# Designing a nanobody against a bacterial DUF5678 domain-containing protein

This site on a bacterial DUF5678 domain-containing protein posed a mixed chemical problem. Hydrophobic side chains on a helix and nearby strands lay among charged groups, so a binder had to cover greasy surface without burying charges or backbone polar groups unpaired.

Target sequence: MKAIDMTPIIKKYPGYFVALSYDRKEVLGKGHTPEEALEEANKKGYKDPILTKIPNENRSYLLCSRLNSHT

Starting nanobody: QVQLQESGGGLVQAGGSLRLSCAASGRTIVIDRMGWFRQAPGKEREFVAAVYYTDDGIYNADSVKGRFTISRDNAKNTVSLQMNSLKPEDTAVYYCAALVRESYPGLYRYYWGQGTQVTVSS

The two are predicted to dock like this:
Amino acid sequence: MKAIDMTPIIKKYPGYFVALSYDRKEVLGKGHTPEEALEEANKKGYKDPILTKIPNENRSYLLCSRLNSHT
Amino acid sequence: QVQLQESGGGLVQAGGSLRLSCAASGRTIVIDRMGWFRQAPGKEREFVAAVYYTDDGIYNADSVKGRFTISRDNAKNTVSLQMNSLKPEDTAVYYCAALVRESYPGLYRYYWGQGTQVTVSS
Repeated sequence: MKAIDMTPIIKKYPGYFVALSYDRKEVLGKGHTPEEALEEANKKGYKDPILTKIPNENRSYLLCSRLNSHT
Repeated sequence: QVQLQESGGGLVQAGGSLRLSCAASGRTIVIDRMGWFRQAPGKEREFVAAVYYTDDGIYNADSVKGRFTISRDNAKNTVSLQMNSLKPEDTAVYYCAALVRESYPGLYRYYWGQGTQVTVSS
């Protein structure tokens, strides 16, 4: 199975942590913190998801954070 | 690629104290945060405490606030959890956890220790 198209996820969860299956085919959880996303995945029986932080779609915030975007 | 070693668990009477330690090792690791989760029998694993490596921020679950103190050793990738005023409901397997940045930007994984048993007798 090929990796999921991330475009719908990027639009739906800007600024969130999203928990994905190892093959990146399924969204297992989400949250404002990685702990929250992990907890949702764990409740569904997935103990070791891959986590990713979805960038904010608001490009003006990212541009305003120029050299300070690393966190 | 990250290895976590826990120590310090054991049996203690209610009202007593224990100190857990966890050392992280591994090739070229970038740790975002490190801390502790616990799992009591028949319950889901729950967050206990973490320290954020970017600003040394400390976060505790409400159930342990004021009783547990997480700290970081500046010279090493080591965190400790001082557990005071222990109650029987603190009985659980305590897992050290590290949220590690993967080489691909924006990806993170939790790495886990084997767990250490803490038993608080009344």

All structures and effects came from comparing computed models of the interface, and none was measured. Numbering is sequential along each chain, not an antibody scheme, and residues are the binder's unless assigned to the target.

In the starting design, the first lead, framework residues Phe37, Phe47 and Trp112 covered target Glu35 and Leu38 on the helix. Arg33 in CDR1 and Leu99 in CDR3 met target Pro34, while CDR3 residues 106 to 108 ran along the target strand from Ile50 to Thr52.

## Candidate 1: G106N/Y110F

Modelled with the target, the G106N/Y110F variant seemed a weaker binder than the starting design. In CDR3, Gly106 had made a backbone hydrogen bond to target Thr52, and Tyr110 had covered target Pro34, Leu38 and Leu51. The variant could not be placed reliably, leaving the loss unexplained.

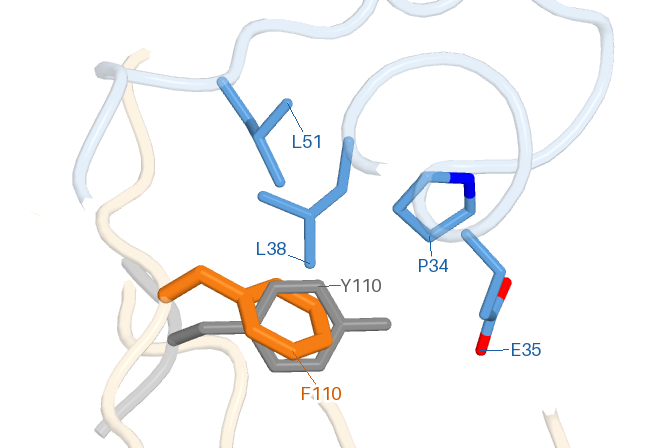
Y110F beside target Pro34, Glu35, Leu38 and Leu51, with the old side chain gray, the new one orange and target residues blue. Only one of the repeated predictions is pictured each time, with dashes for its possible hydrogen bonds; the discussion ignores those that don't recur across predictions.

## Candidate 2: L107F/R109Y

The CDR3 pair L107F/R109Y was predicted to underperform the current lead. Leu107 had rested on target Ile50, while Arg109 only grazed target Tyr22 and Ile50. Two new rings may have crowded the strand, but no dependable structure emerged to show this.

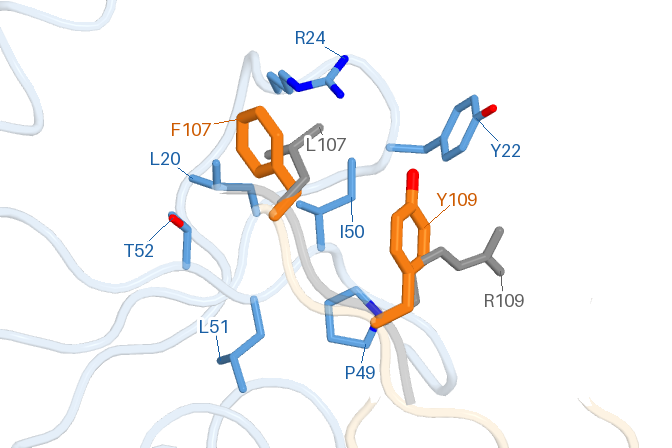
L107F/R109Y near target Tyr22, Arg24, Ile50 and Thr52.

## Candidate 3: L99I/G106Y

The L99I/G106Y mutant looked like a large step backward in prediction, and its placement was uncertain. Isoleucine branches closer to the backbone than leucine, which may have spoiled packing on target Pro34. Tyrosine also added considerable bulk where glycine had bonded to target Thr52.

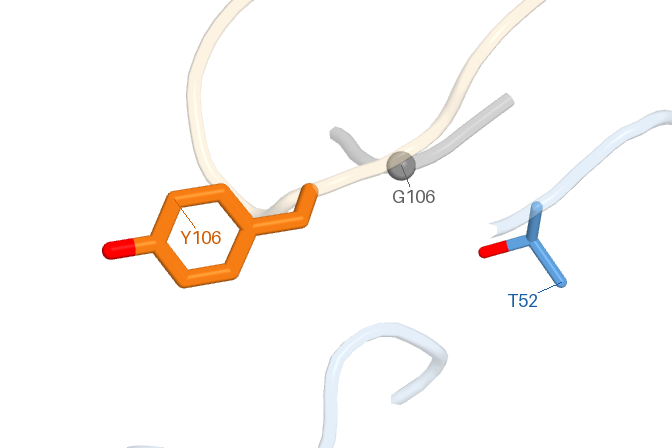
G106Y beside target Thr52.

## Candidate 4: Y104E/L107M

Following Y104E/L107M, the nanobody was predicted to bind more tightly, and it became the current lead. In CDR3, Tyr104 had lacked a stable partner, whereas Glu104 formed a salt bridge with target Arg24. Met107 kept leucine's contact with target Ile50 and also reached target Thr52. Charge pairing, methionine's flexible reach or both could have supplied the gain.

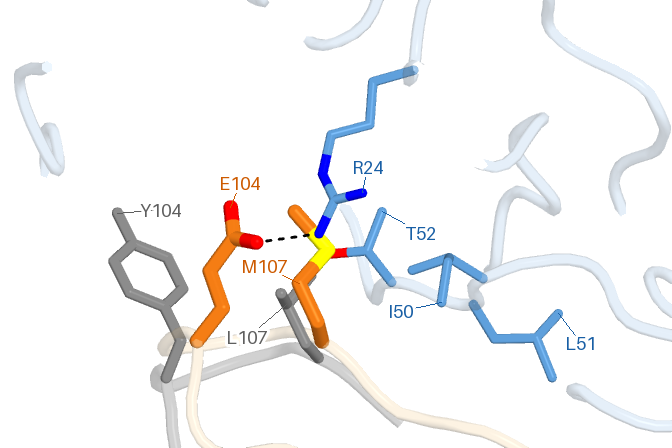
Y104E/L107M with target Arg24, Ile50, Leu51 and Thr52.

## Candidate 5: R33N/R109K

The modelled R33N/R109K variant appeared to bind more weakly than the current lead. Arg33 had packed against target Pro34 and paired with target Glu35, but the shorter, neutral Asn33 merely brushed target Thr52 and Lys53 as the binder shifted. Position 109 exchanged faint contacts around target Asp48 for one with target Ala3.

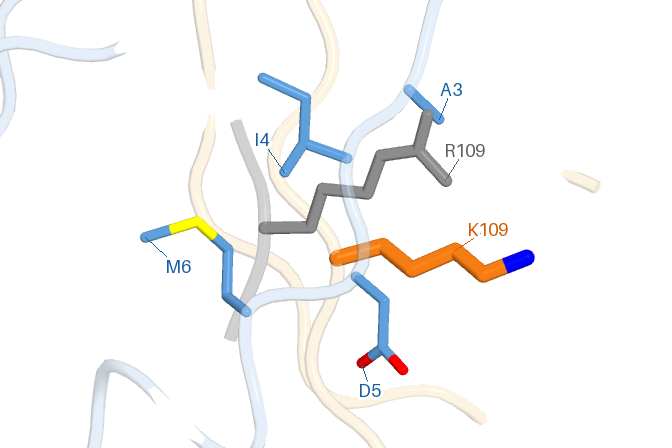
R109K near target Ala3 through Met6, with the old binder superimposed on the new pose.

## Candidate 6: L99I/Y110F

In prediction, L99I/Y110F fell far below the current lead. Leu99 and Tyr110 had both touched target Pro34, so changing them together may have disturbed a shared patch. The resulting complex was too uncertain to confirm that.

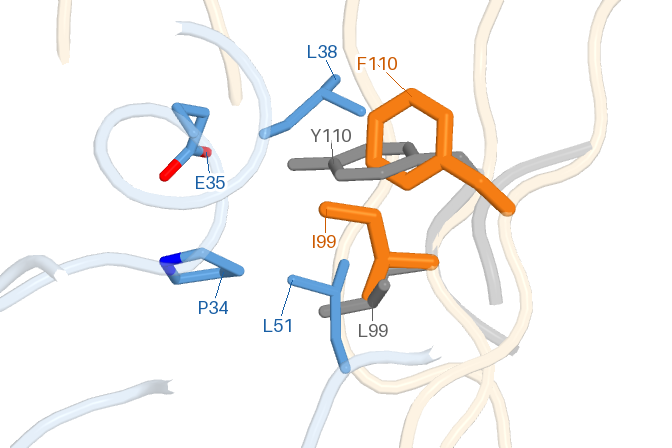
L99I/Y110F overlaid on the earlier pose, with target Pro34, Glu35, Leu38 and Leu51.

## Candidate 7: G106N/Y110F

The G106N/Y110F mutant looked like an improvement in the model and became the current lead, retaining Y104E/L107M. Asn106 kept the backbone bond to target Thr52, added hydrogen bonds to that residue and the target Lys53 backbone, and lay against target Tyr61. Phe110 preserved tyrosine's packing and added target Glu35, while Arg109 gained a salt bridge to target Asp48.

The same pair had lost ground in the starting design. Its value therefore depended on Y104E/L107M, which perhaps positioned the loop so that asparagine's amide could find partners.

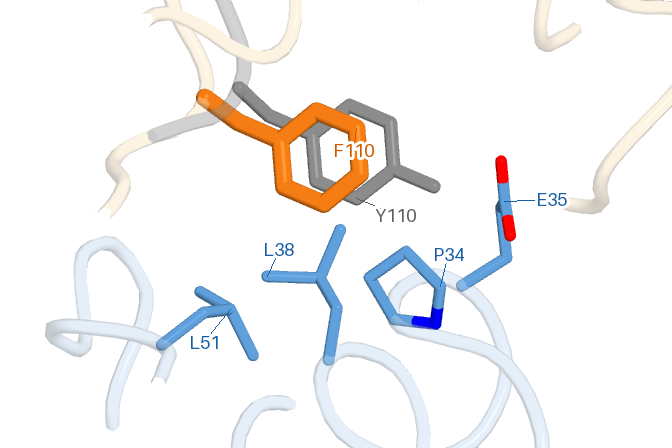
Y110F with target Pro34, Glu35, Leu38 and Leu51.

## Candidate 8: R33S/M107I

After R33S/M107I, binding was expected to be much weaker. Arg33 had leaned on target Pro34, and Met107 had spanned target Ile50 and Thr52. Both replacements had less reach, but without a credible pose neither could be singled out.

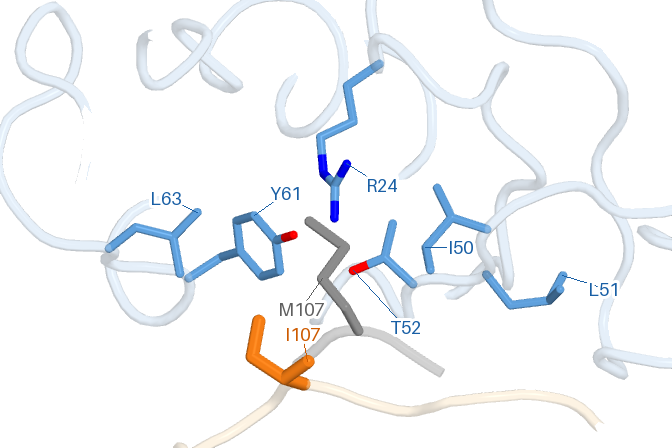
M107I overlaid on the earlier pose, near target Ile50, Thr52, Tyr61 and Leu63.

## Candidate 9: R33G/Y52I

The R33G/Y52I variant seemed a far weaker binder when modelled, with no well-defined placement. Glycine removed the side chain that had met target Pro34 and may have loosened CDR1. In CDR2, isoleucine replaced a ring that had only skimmed target Thr33 and Glu35.

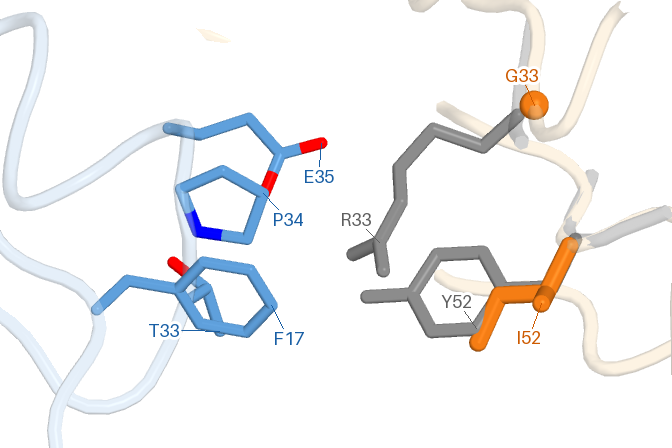
R33G/Y52I overlaid on the earlier pose, with target Phe17, Thr33, Pro34 and Glu35.

## Candidate 10: P105S/N106L

The CDR3 mutations P105S/N106L were computed to trail the current lead. Ser105 lost proline's contact with target Leu63, and Leu106, lacking a side-chain amide, kept only the backbone bond to target Thr52. The salt bridges from Glu104 and Arg109 also disappeared. New contacts from Arg33 to target Glu35 and Tyr108 to target Phe17 apparently did not compensate.

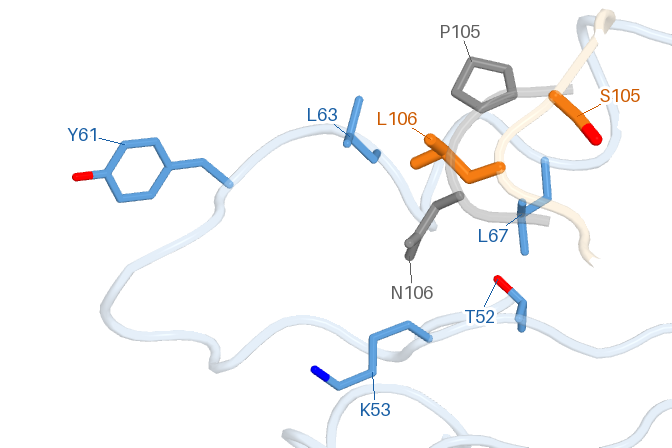
P105S/N106L near target Thr52, Lys53, Tyr61 and Leu63.

## Candidate 11: R33K/P105M

The R33K/P105M mutant looked like a setback in prediction. Lys33 traded packing on target Pro34 for a salt bridge with target Glu35, and Met105 lost contact with target Leu63. Asn106 also lost a hydrogen bond to target Thr52 and its packing on target Tyr61, suggesting that proline's rigidity had supported its neighbour.

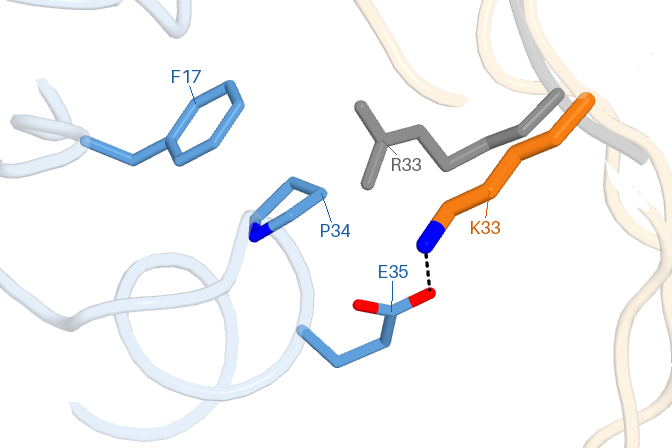
R33K beside target Phe17, Pro34 and Glu35.

## Candidate 12: E104D/F110L

With E104D/F110L, the nanobody was predicted to bind far less tightly, and no trustworthy complex resulted. Aspartate shortened the acid that had reached target Arg24. Leucine removed the ring spanning target Pro34, Glu35, Leu38 and Leu51, possibly leaving that surface poorly covered.

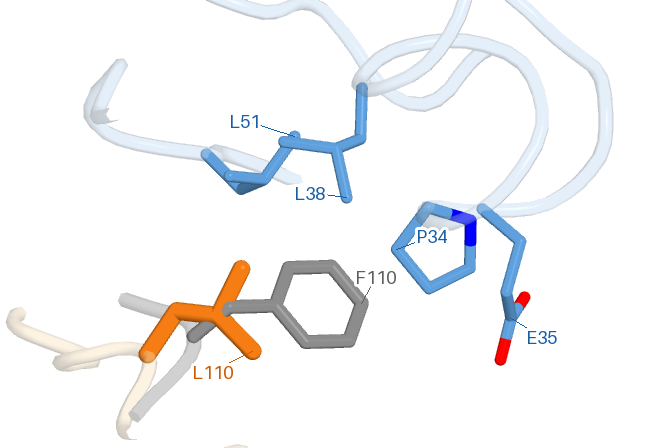
F110L overlaid on the earlier pose, with target Pro34, Glu35, Leu38 and Leu51.

## Candidate 13: R33S/D56G

The modelled R33S/D56G variant appeared a much weaker binder and could not be positioned with confidence. Asp56 in CDR2 had made no lasting contact, so losing Arg33 from target Pro34 seemed the likelier cause, although glycine could also have altered CDR2.

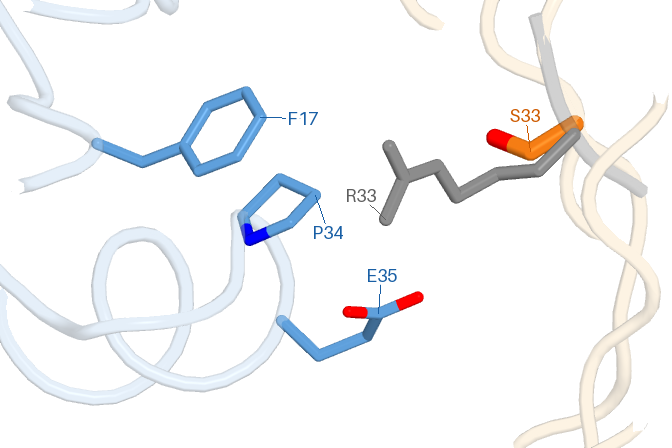
R33S overlaid on the earlier pose, with target Phe17, Pro34 and Glu35.

## Candidate 14: V30S/Y53W

V30S/Y53W was predicted to outperform the current lead and replaced it. Neither position 30 in CDR1 nor 53 in CDR2 held a steady target contact before or after, so the effect was presumably indirect. Tyr59 gained packing on target Thr33 and a hydrogen bond to target Glu35. In the framework, Phe47 gained a backbone hydrogen bond to target Glu39, while Arg45 lost its bond to target Asn42.

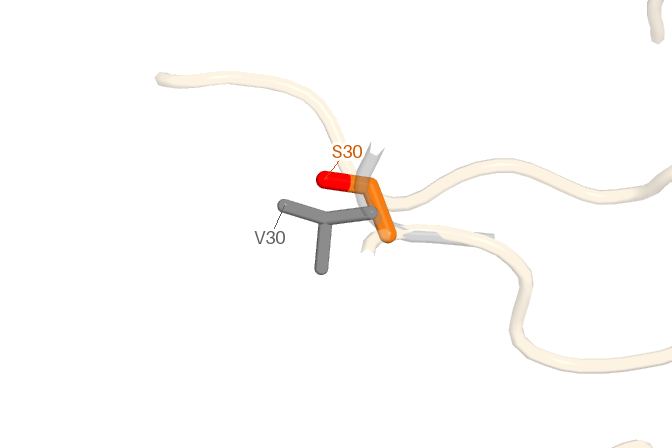
V30S, with no target residue close enough to be drawn.

## Candidate 15: Y59K/L99H

In the model, the Y59K/L99H mutant looked like a step backward. Lys59 in CDR2 formed a salt bridge with target Glu36 but gave up tyrosine's contacts with target Thr33 and Glu35. His99 still touched target Phe17 and Pro34, though its polar ring may have suited them less. Met107 also lost contact with target Thr52, and Tyr108 with target Phe17.

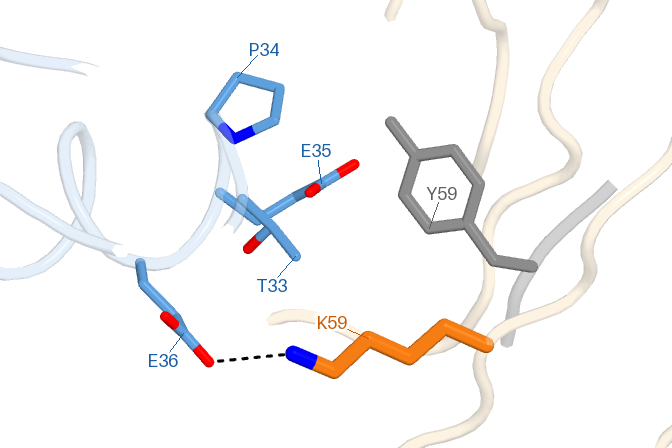
Y59K beside target Thr33, Pro34, Glu35 and Glu36.

## Candidate 16: G57N/M107I

Following G57N/M107I, predicted binding was about as tight as the current lead's, and the pair was not kept. Position 57 in CDR2 remained without a stable partner. Ile107 held target Ile50 and exchanged target Thr52 for Leu63, apparently a comparable packing arrangement.

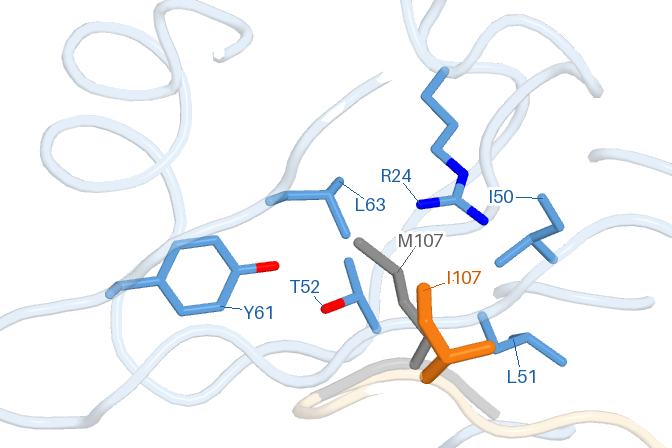
M107I near target Ile50, Thr52, Tyr61 and Leu63.

## Candidate 17: N106L/Y108I

Modelled with the target, N106L/Y108I seemed a far weaker binder, with no reliable pose. Asn106 had contacted target Thr52 and Tyr61. Tyr108 had covered target Phe17 and Leu51 and bonded backbone to backbone with the latter. Removing both amide and ring may have unseated CDR3 from the strand.

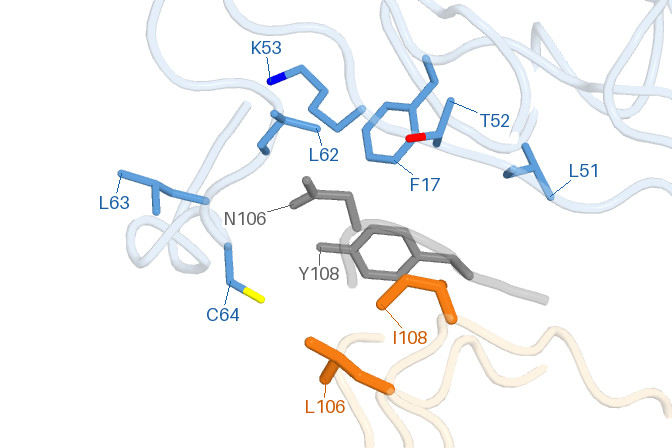
N106L/Y108I overlaid on the earlier pose, near target Phe17, Leu51, Thr52 and Lys53.

## Candidate 18: E104D/F110Y

E104D/F110Y roughly matched the current lead in prediction and was not adopted. Asp104 still paired with target Arg24, and Tyr110 covered target Pro34, Leu38 and Leu51, though not Glu35. Asn106 gained a backbone bond to target Lys53, while Tyr59 lost its packing on target Thr33. Tolerance of aspartate here pointed to F110L as the likelier problem in candidate 12.

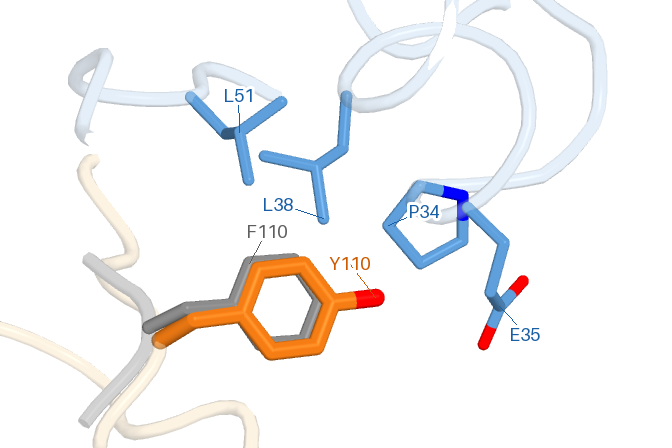
F110Y with target Pro34, Glu35, Leu38 and Leu51.

## The final design

Candidate 14, carrying V30S/Y53W/Y104E/G106N/L107M/Y110F, was the best overall. It was predicted to be a far better binder than the start, with moderate confidence in its interface.

Final sequence: QVQLQESGGGLVQAGGSLRLSCAASGRTISIDRMGWFRQAPGKEREFVAAVYWTDDGIYNADSVKGRFTISRDNAKNTVSLQMNSLKPEDTAVYYCAALVRESEPNMYRFYWGQGTQVTVSS

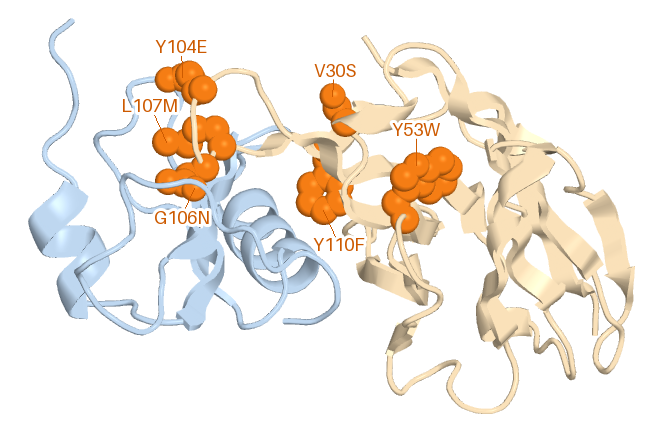
The final complex, with the target pale blue, the binder pale orange and side chains that differ from the start as orange spheres.

## What this target wants from a binder

The predictions favored a CDR3 that hydrogen-bonded along the target strand and covered the adjoining hydrophobic surface. That meant phenylalanine or tyrosine at 110 over target Pro34, Leu38 and Leu51, Tyr108 against target Phe17 and Leu51, and methionine or isoleucine at 107 on target Ile50. They also favored either acid at 104 facing target Arg24, proline at 105 and, once Y104E/L107M was present, asparagine at 106. Around the target helix, the best models kept Arg33, Tyr59, Leu99 and the framework aromatics.

The predictions disfavored every pair that replaced Arg33, Leu99 or Pro105, put leucine or tyrosine at 106, or removed the ring at 59, 108 or 110, as well as the pair that added rings at 107 and 109. New salt bridges to the target helix did not rescue designs that lost packing. Because mutations always came in pairs, these preferences for individual positions remained inferences.